The target is a TIGR00725 family protein from Betaproteobacteria.

Target sequence: MPVGVIGPRVATEEQTRVAETIAHALARAGIAIVGGGKGGVMEAAARGAHRAGGVAIGLLPEDDAQRANRYLSVALPTGLGITRNSLIARSSLCLVAVGGGLGTLSEIALGLQWGKPVFAACDAPLVAGVETFASADVLLVRAARWLTMLA

Starting binder sequence: SRERLRMIRELYEAQRELRRNAGGGASARRRRQVMNLRDYLLDRLEPEVTTPEEMDELRRVKAR

A model of the two together, with the target as the first chain:
């Protein structure tokens, strides 16, 4: 199962840098990335995975992939609009949230409901049960420890 | 910094946990992914450990 990297369609410079760093590290380790396939954090994560030579999967809200970012390995149009957020949460081994608003919050809530860890940075929505980290590297170390427990 | 050394300590502890929990084929892919992630993170973090005090602590972490 891939790791979901979620966040806003319009990202700050810090959100972009952190999302790209996290996705690059995971993809270089051989872990596929899944996201919304659009701009902002979604694009930064896909770019990080692409630059690592890894796999970036996008679940697009539209009926086609015309608005997909250019870094996806796989672009899957769903036609589900905003409700495609549930597929991102369901398909993910765990979630990494970098910033975000209501769309990101919906994915966090579903992830927690389905017993999936959520690791957060860059002012992602505050929700009970979500671990928040000051940097990409601290988050990645925590994710690595959690992945060890799954083995 | 102290945060960097804490992260490095956690990555070495993760490796020791993987060694203790080494399982059969079903976990082999996950084990490889975690080891690759650990190695990538250590390659980023260890070169930033430069002071004699930090290097002494790193040596102790590796000896555990």
């Amino acid at each position: 199962m891939p790791v979901g990297v979620i966040g806003p369609r319009v990202a700050t410079e810090e959100q972009t840098r952190v999302a790209e760093t996290i996705a690059h590290a995971l993809a270089r380790a051989g872990i596929a990335i899944v996201g919304g396939g659009k701009g902002g954090v979604m694009e930064a994560a896909a770019r990080g995975a692409h630059r690592a030579g890894g796999v970036a999967i996008g679940l697009l809200p539209e009926d086609d992939a015309q608005r997909a970012n250019r870094y996806l390995s796989v672009a899957l149009p769903t036609g589900l609009g905003i409700t495609r957020n549930s597929l991102i949460a369901r398909s993910s081994l765990c979630l990494v949230a970098v910033g975000g608003g209501l769309g990101t919050l919906s994915e966090i809530a579903l992830g927690l409901q389905w017993g999936k860890p959520v690791f957060a940075a860059c002012d992602a929505p505050l929700v009970a049960g979500v671990e928040t980290f000051a940097s990409a590297d601290v988050l990645l170390v925590r994710a690595a420890r959690w992945l060890t427990m799954l083995a | 910094s102290r945060e960097r050394l804490r992260m490095i300590r956690e990555l070495y502890e993760a490796q020791r946990e993987l060694r203790r929990n080494a399982g059969g084929g079903a976990s082999a892919r996950r084990r490889r992914q975690v080891m690759n992630l650990r190695d990538y993170l250590l390659d980023r973090l260890e070169p930033e450990v430069t002071t004699p005090e930090e290097m002494d602590e790193l040596r102790r972490v590796k000896a555990r």

All structures and binding effects here are computed rather than measured, and may be mistaken.

## Trial 1

The starting binder, our first baseline, receives four mutations: A to K at position 14, E to A at 17, L to I at 37 and Y to H at 40. Predicted binding is greatly reduced, and no reliable complex emerges. In the baseline, E17 forms a salt bridge with target R145, L37 rests against target A25, A29 and A144, and Y40 hydrogen-bonds to target H24. Disturbing any of these could be responsible.

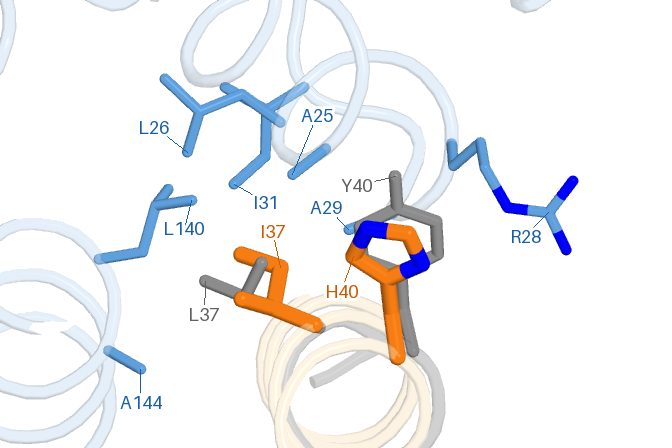
L to I at 37 and Y to H at 40 near target A25, R28, A29 and A144, with old side chains gray, new ones orange and target residues blue. Here and below, any dashes link polar atoms that lie close in one sampled model; the discussion ignores those that don't recur across predictions.

## Trial 2

Changing E to D at position 17, Q to V at 33, Y to E at 40 and R to S at 44 is predicted to weaken binding sharply. D17 still pairs with target R145, and E40 finds target R28. However, the hydrogen bonds from position 33 to the target's G30 backbone and from 40 to its H24 disappear, as does the salt bridge from 44 to its D137. The new charge pair apparently cannot compensate.

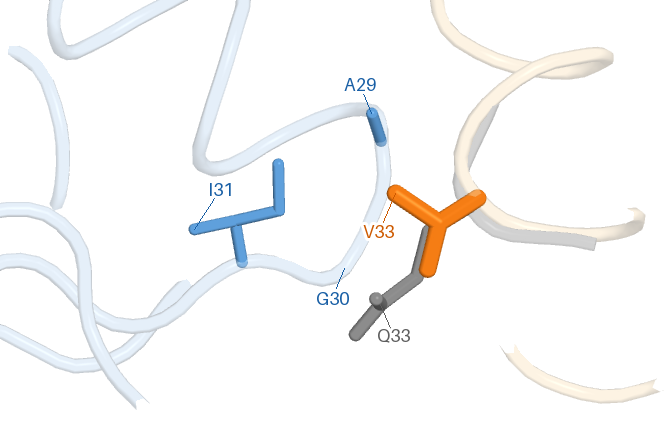
Q to V at 33 beside target A29, G30 and I31.

## Trial 3

With A to G at position 26, predicted binding is improved. This loop position, previously without lasting target contact, now grazes target A151, and binder R31 also settles against A151. Glycine's flexibility may let the neighbouring helix sit better. This design becomes the baseline.

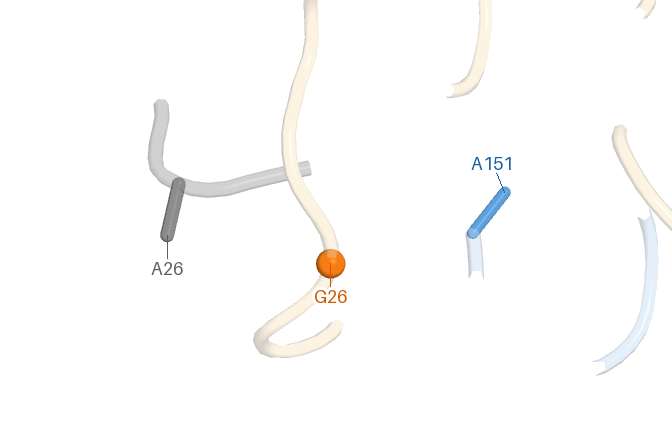
A to G at 26 near target A151, with the old binder overlaid on the new pose.

## Trial 4

A to V at position 14 leaves predicted binding essentially unchanged. Alanine only brushes target R145 and T148, whereas the larger valine presses against target A144 and R145. Elsewhere, binder E10 gains a salt bridge to target R142 but packs less against R145, and binder R31 leaves target A151. Gains and losses may cancel. The baseline stays.

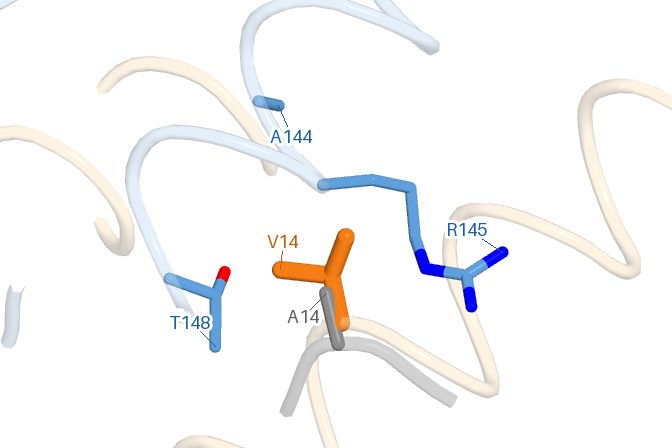
A to V at 14 with target A144, R145 and T148.

## Trial 5

Next come M to N at position 7, E to L at 17, L to F at 37 and R to Y at 44. Predicted binding is much reduced, with no dependable pose. Baseline M7 lies across target D137, V138 and V141, a largely nonpolar patch that short, polar asparagine would cover poorly. Phenylalanine may crowd position 37, and neither L17 nor Y44 can form a salt bridge.

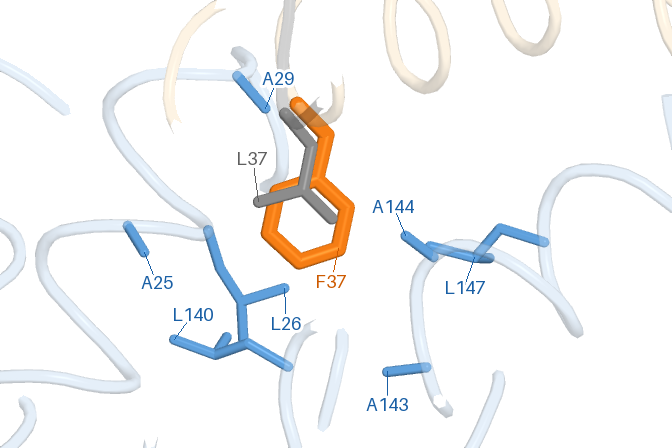
L to F at 37 among target A25, L26, A29 and A144.

## Trial 6

Combining E to D at position 10, E to P at 17, R to K at 31 and L to F at 41 is predicted to weaken binding severely. No trustworthy complex is available to inspect. Proline probably distorts the binder's first helix, and phenylalanine may not fit where L41 meets target L140 and V141.

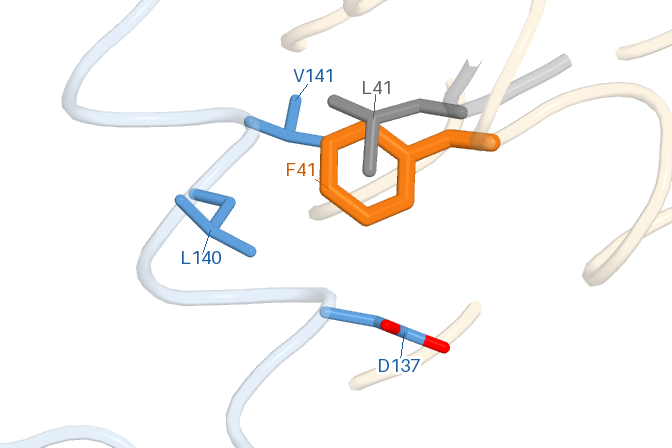
L to F at 41 beside target D137, L140 and V141.

## Trial 7

This trial changes E to D at position 13, L to F at 18, Q to L at 33 and L to F at 41. Predicted binding is strongly reduced, and the binder's placement is uncertain. Leucine cannot make Q33's side-chain hydrogen bond to the target's G30 backbone. Aromatic rings also replace the leucines that touch target T148, L140 and V141, perhaps holding the helices apart.

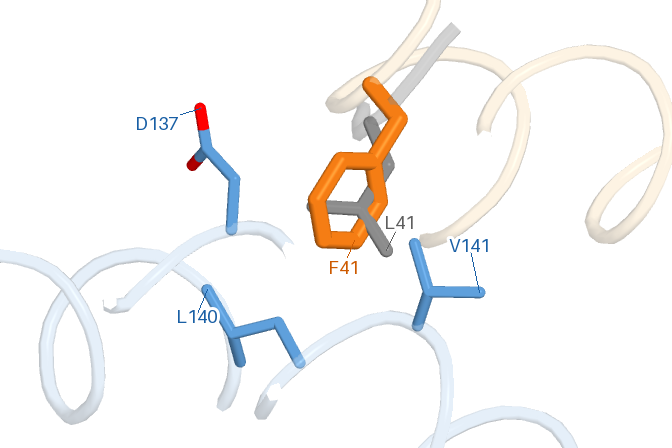
L to F at 41 facing target D137, L140 and V141.

## Trial 8

The mutations are E to S at position 10, E to Q at 17, R to F at 30 and E to Q at 48. Predicted binding is improved. Where R30 touched target A151, F30 spreads over target L93, L147, L150 and A151, a hydrophobic patch well suited to a ring.

Positions 10 and 17 give up their salt bridges to target R145, although S10 hydrogen-bonds to it and Q17 stays against target T148. Binder N21 gains a hydrogen bond to T148's backbone, while Q48 remains off the interface. F30 is a plausible contributor, but it is not tested alone. All four mutations enter the baseline.

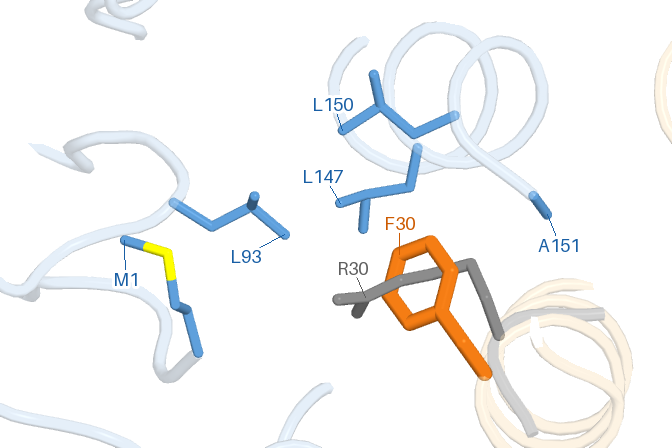
R to F at 30 with target L93, L147, L150 and A151.

## Trial 9

Together, A to V at position 14, M to L at 35, E to A at 57 and R to Q at 64 are predicted to strengthen binding. V14 extends alanine's contact with target T148 to A144 and R145, while the other three make no lasting target contact. Binder E13 gains contact with target R145 and Y40 regains its hydrogen bond to target H24, though V34 leaves target T148.

Valine alone was neutral in trial 4, so the gain may depend on the changed background or the other mutations. All four are carried forward.

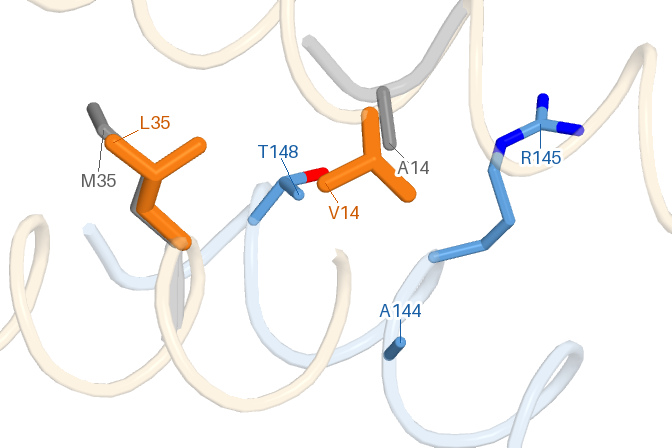
A to V at 14 and M to L at 35, shown with target A144, R145 and T148.

## Trial 10

After N to E at position 21, F to R at 30, L to K at 37 and R to G at 44, predicted binding is drastically reduced. No credible pose remains. Lysine would bring a charge into L37's nonpolar seat among target A25, L26 and A144, a likely penalty. The ring at 30 and the charge that pairs with target D137 are also removed.

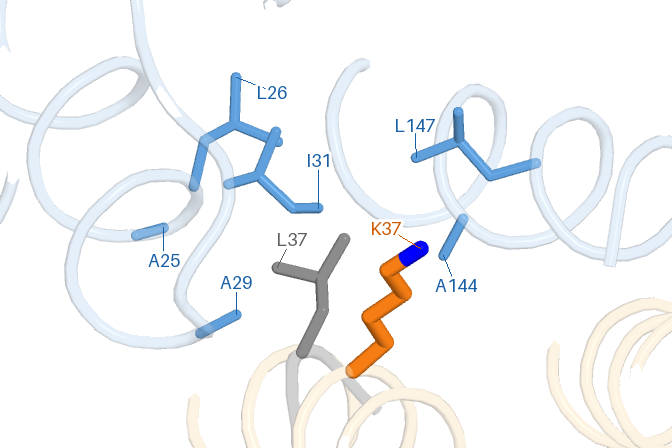
L to K at 37 near target A25, L26 and A144, overlaid on the baseline pose.

## Trial 11

For R to K at position 44, predicted binding is about the same. Lysine keeps the salt bridge with target D137 and also leans against it, although binder Y40 loses its hydrogen bond to target H24. Either positive side chain seems adequate. The baseline keeps arginine.

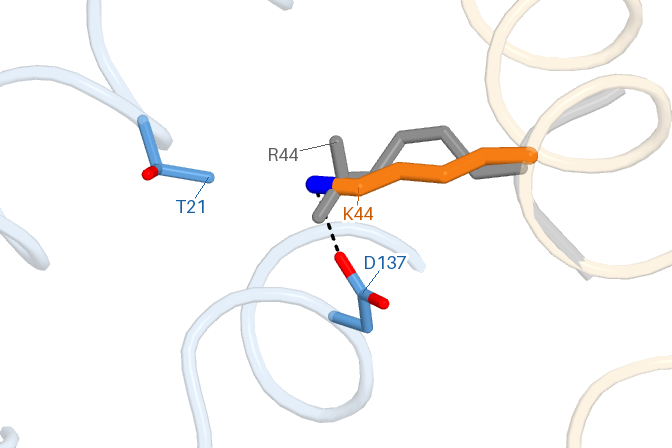
R to K at 44 with target T21 and D137.

## Trial 12

Mutating Q to R at position 17, F to M at 30, L to Y at 37 and L to F at 41 is predicted to weaken binding greatly, leaving no convincing complex. Both leucines lie against the target's helices, where rings may be too bulky. Every variant with F41 has fared badly, but always alongside other mutations, so its own effect is unknown.

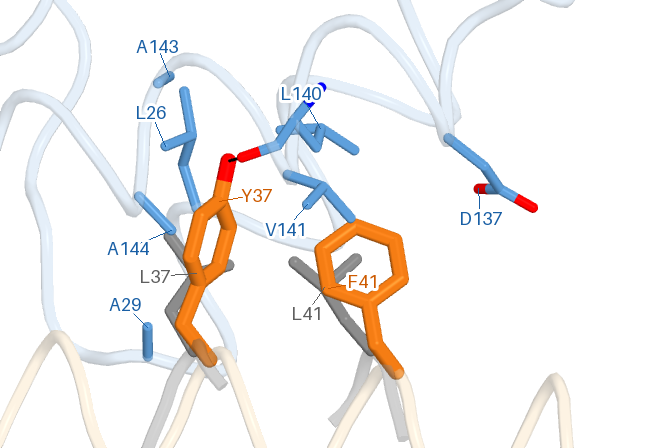
L to Y at 37 and L to F at 41 near target L26, A29, L140, V141 and A144.

## Trial 13

With S to D at position 10, Y to M at 12, L to D at 35 and T to E at 50, predicted binding is effectively unchanged. D10 adds a salt bridge to target R145 and touches target V141, while the other positions stay off the interface. An exposed charge pair may gain little over contact with water. The baseline is retained.

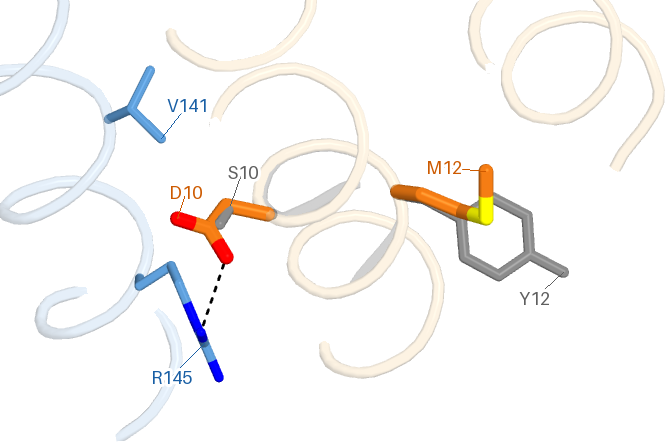
S to D at 10 and Y to M at 12, shown with target V141 and R145.

## Trial 14

Here we change M to R at position 7, L to Y at 11, Q to M at 17 and Y to E at 40. Predicted binding is heavily reduced, with no reliable pose. M7 and L11 both cover target V141, which probably suits neither a charge nor a bulky polar ring. Glutamate also removes the ring that lies along target A25 and R28.

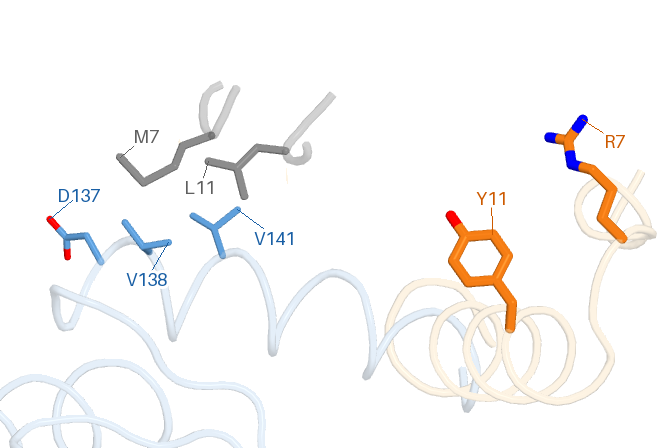
M to R at 7 and L to Y at 11 near target D137, V138 and V141, overlaid on the baseline pose.

## Trial 15

S to T at position 10 leaves predicted binding practically unchanged. Threonine keeps serine's contact with target R145 and reaches target V141, while binder E13 slips off R145. This position appears tolerant of small polar residues. Serine stays.

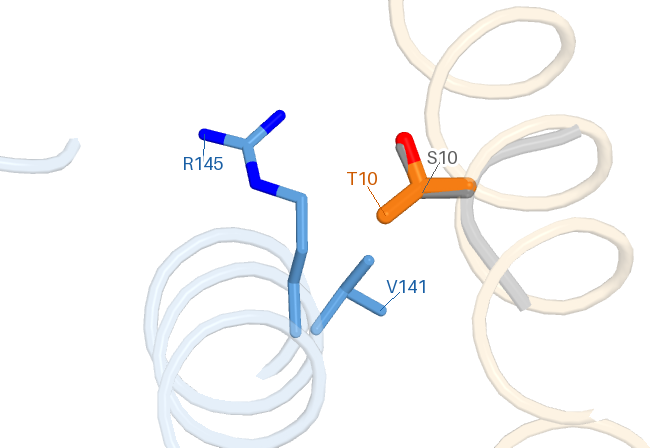
S to T at 10 beside target V141 and R145.

## Trial 16

The combination of L to I at position 11, E to Q at 13, V to R at 34 and R to K at 44 is predicted to weaken binding markedly. The model finds no dependable placement. K44 alone was tolerated, so suspicion falls on the others, especially the long, charged arginine where V34 meets target L147. The baseline stands.

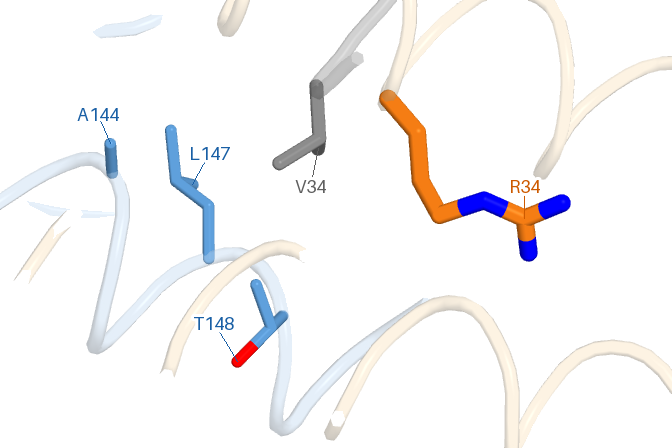
V to R at 34 near target A144, L147 and T148, overlaid on the baseline pose.

## What the predictions favor

The best design comes from trial 9 and includes the mutations of trials 3 and 8. Its interface is confidently modelled, and its predicted binding is greatly improved over the start.

Final binder sequence: SRERLRMIRSLYEVQRQLRRNAGGGGSARFRRQVLNLRDYLLDRLEPQVTTPEEMDALRRVKAQ

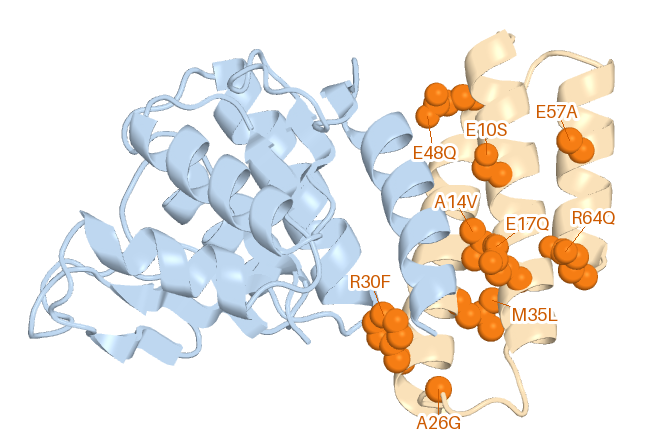
The final complex, with the target pale blue, the binder pale orange and side chains that differ from the start as orange spheres.

The predictions favor a nonpolar core fitted to the target's helices. Binder M7, L11 and L41 cover target V141, while V14 and L37 meet target A144, and V34 meets L147. These positions appear to want aliphatic side chains, whereas binder position 30 accommodates a ring on target L93, L147, L150 and A151. Glycine is favored in the binder's loop at 26.

Around this core, the favored design has hydrogen bonds from N21 and Q33 to the target's backbone, Y40 beside target H24, and a positive residue at 44 facing target D137. Salt bridges to target R145 appear optional. Avoid charges or large rings at binder positions 7, 11, 34, 37 and 41, and proline within the helices, remembering that these warnings come from trials with several simultaneous mutations.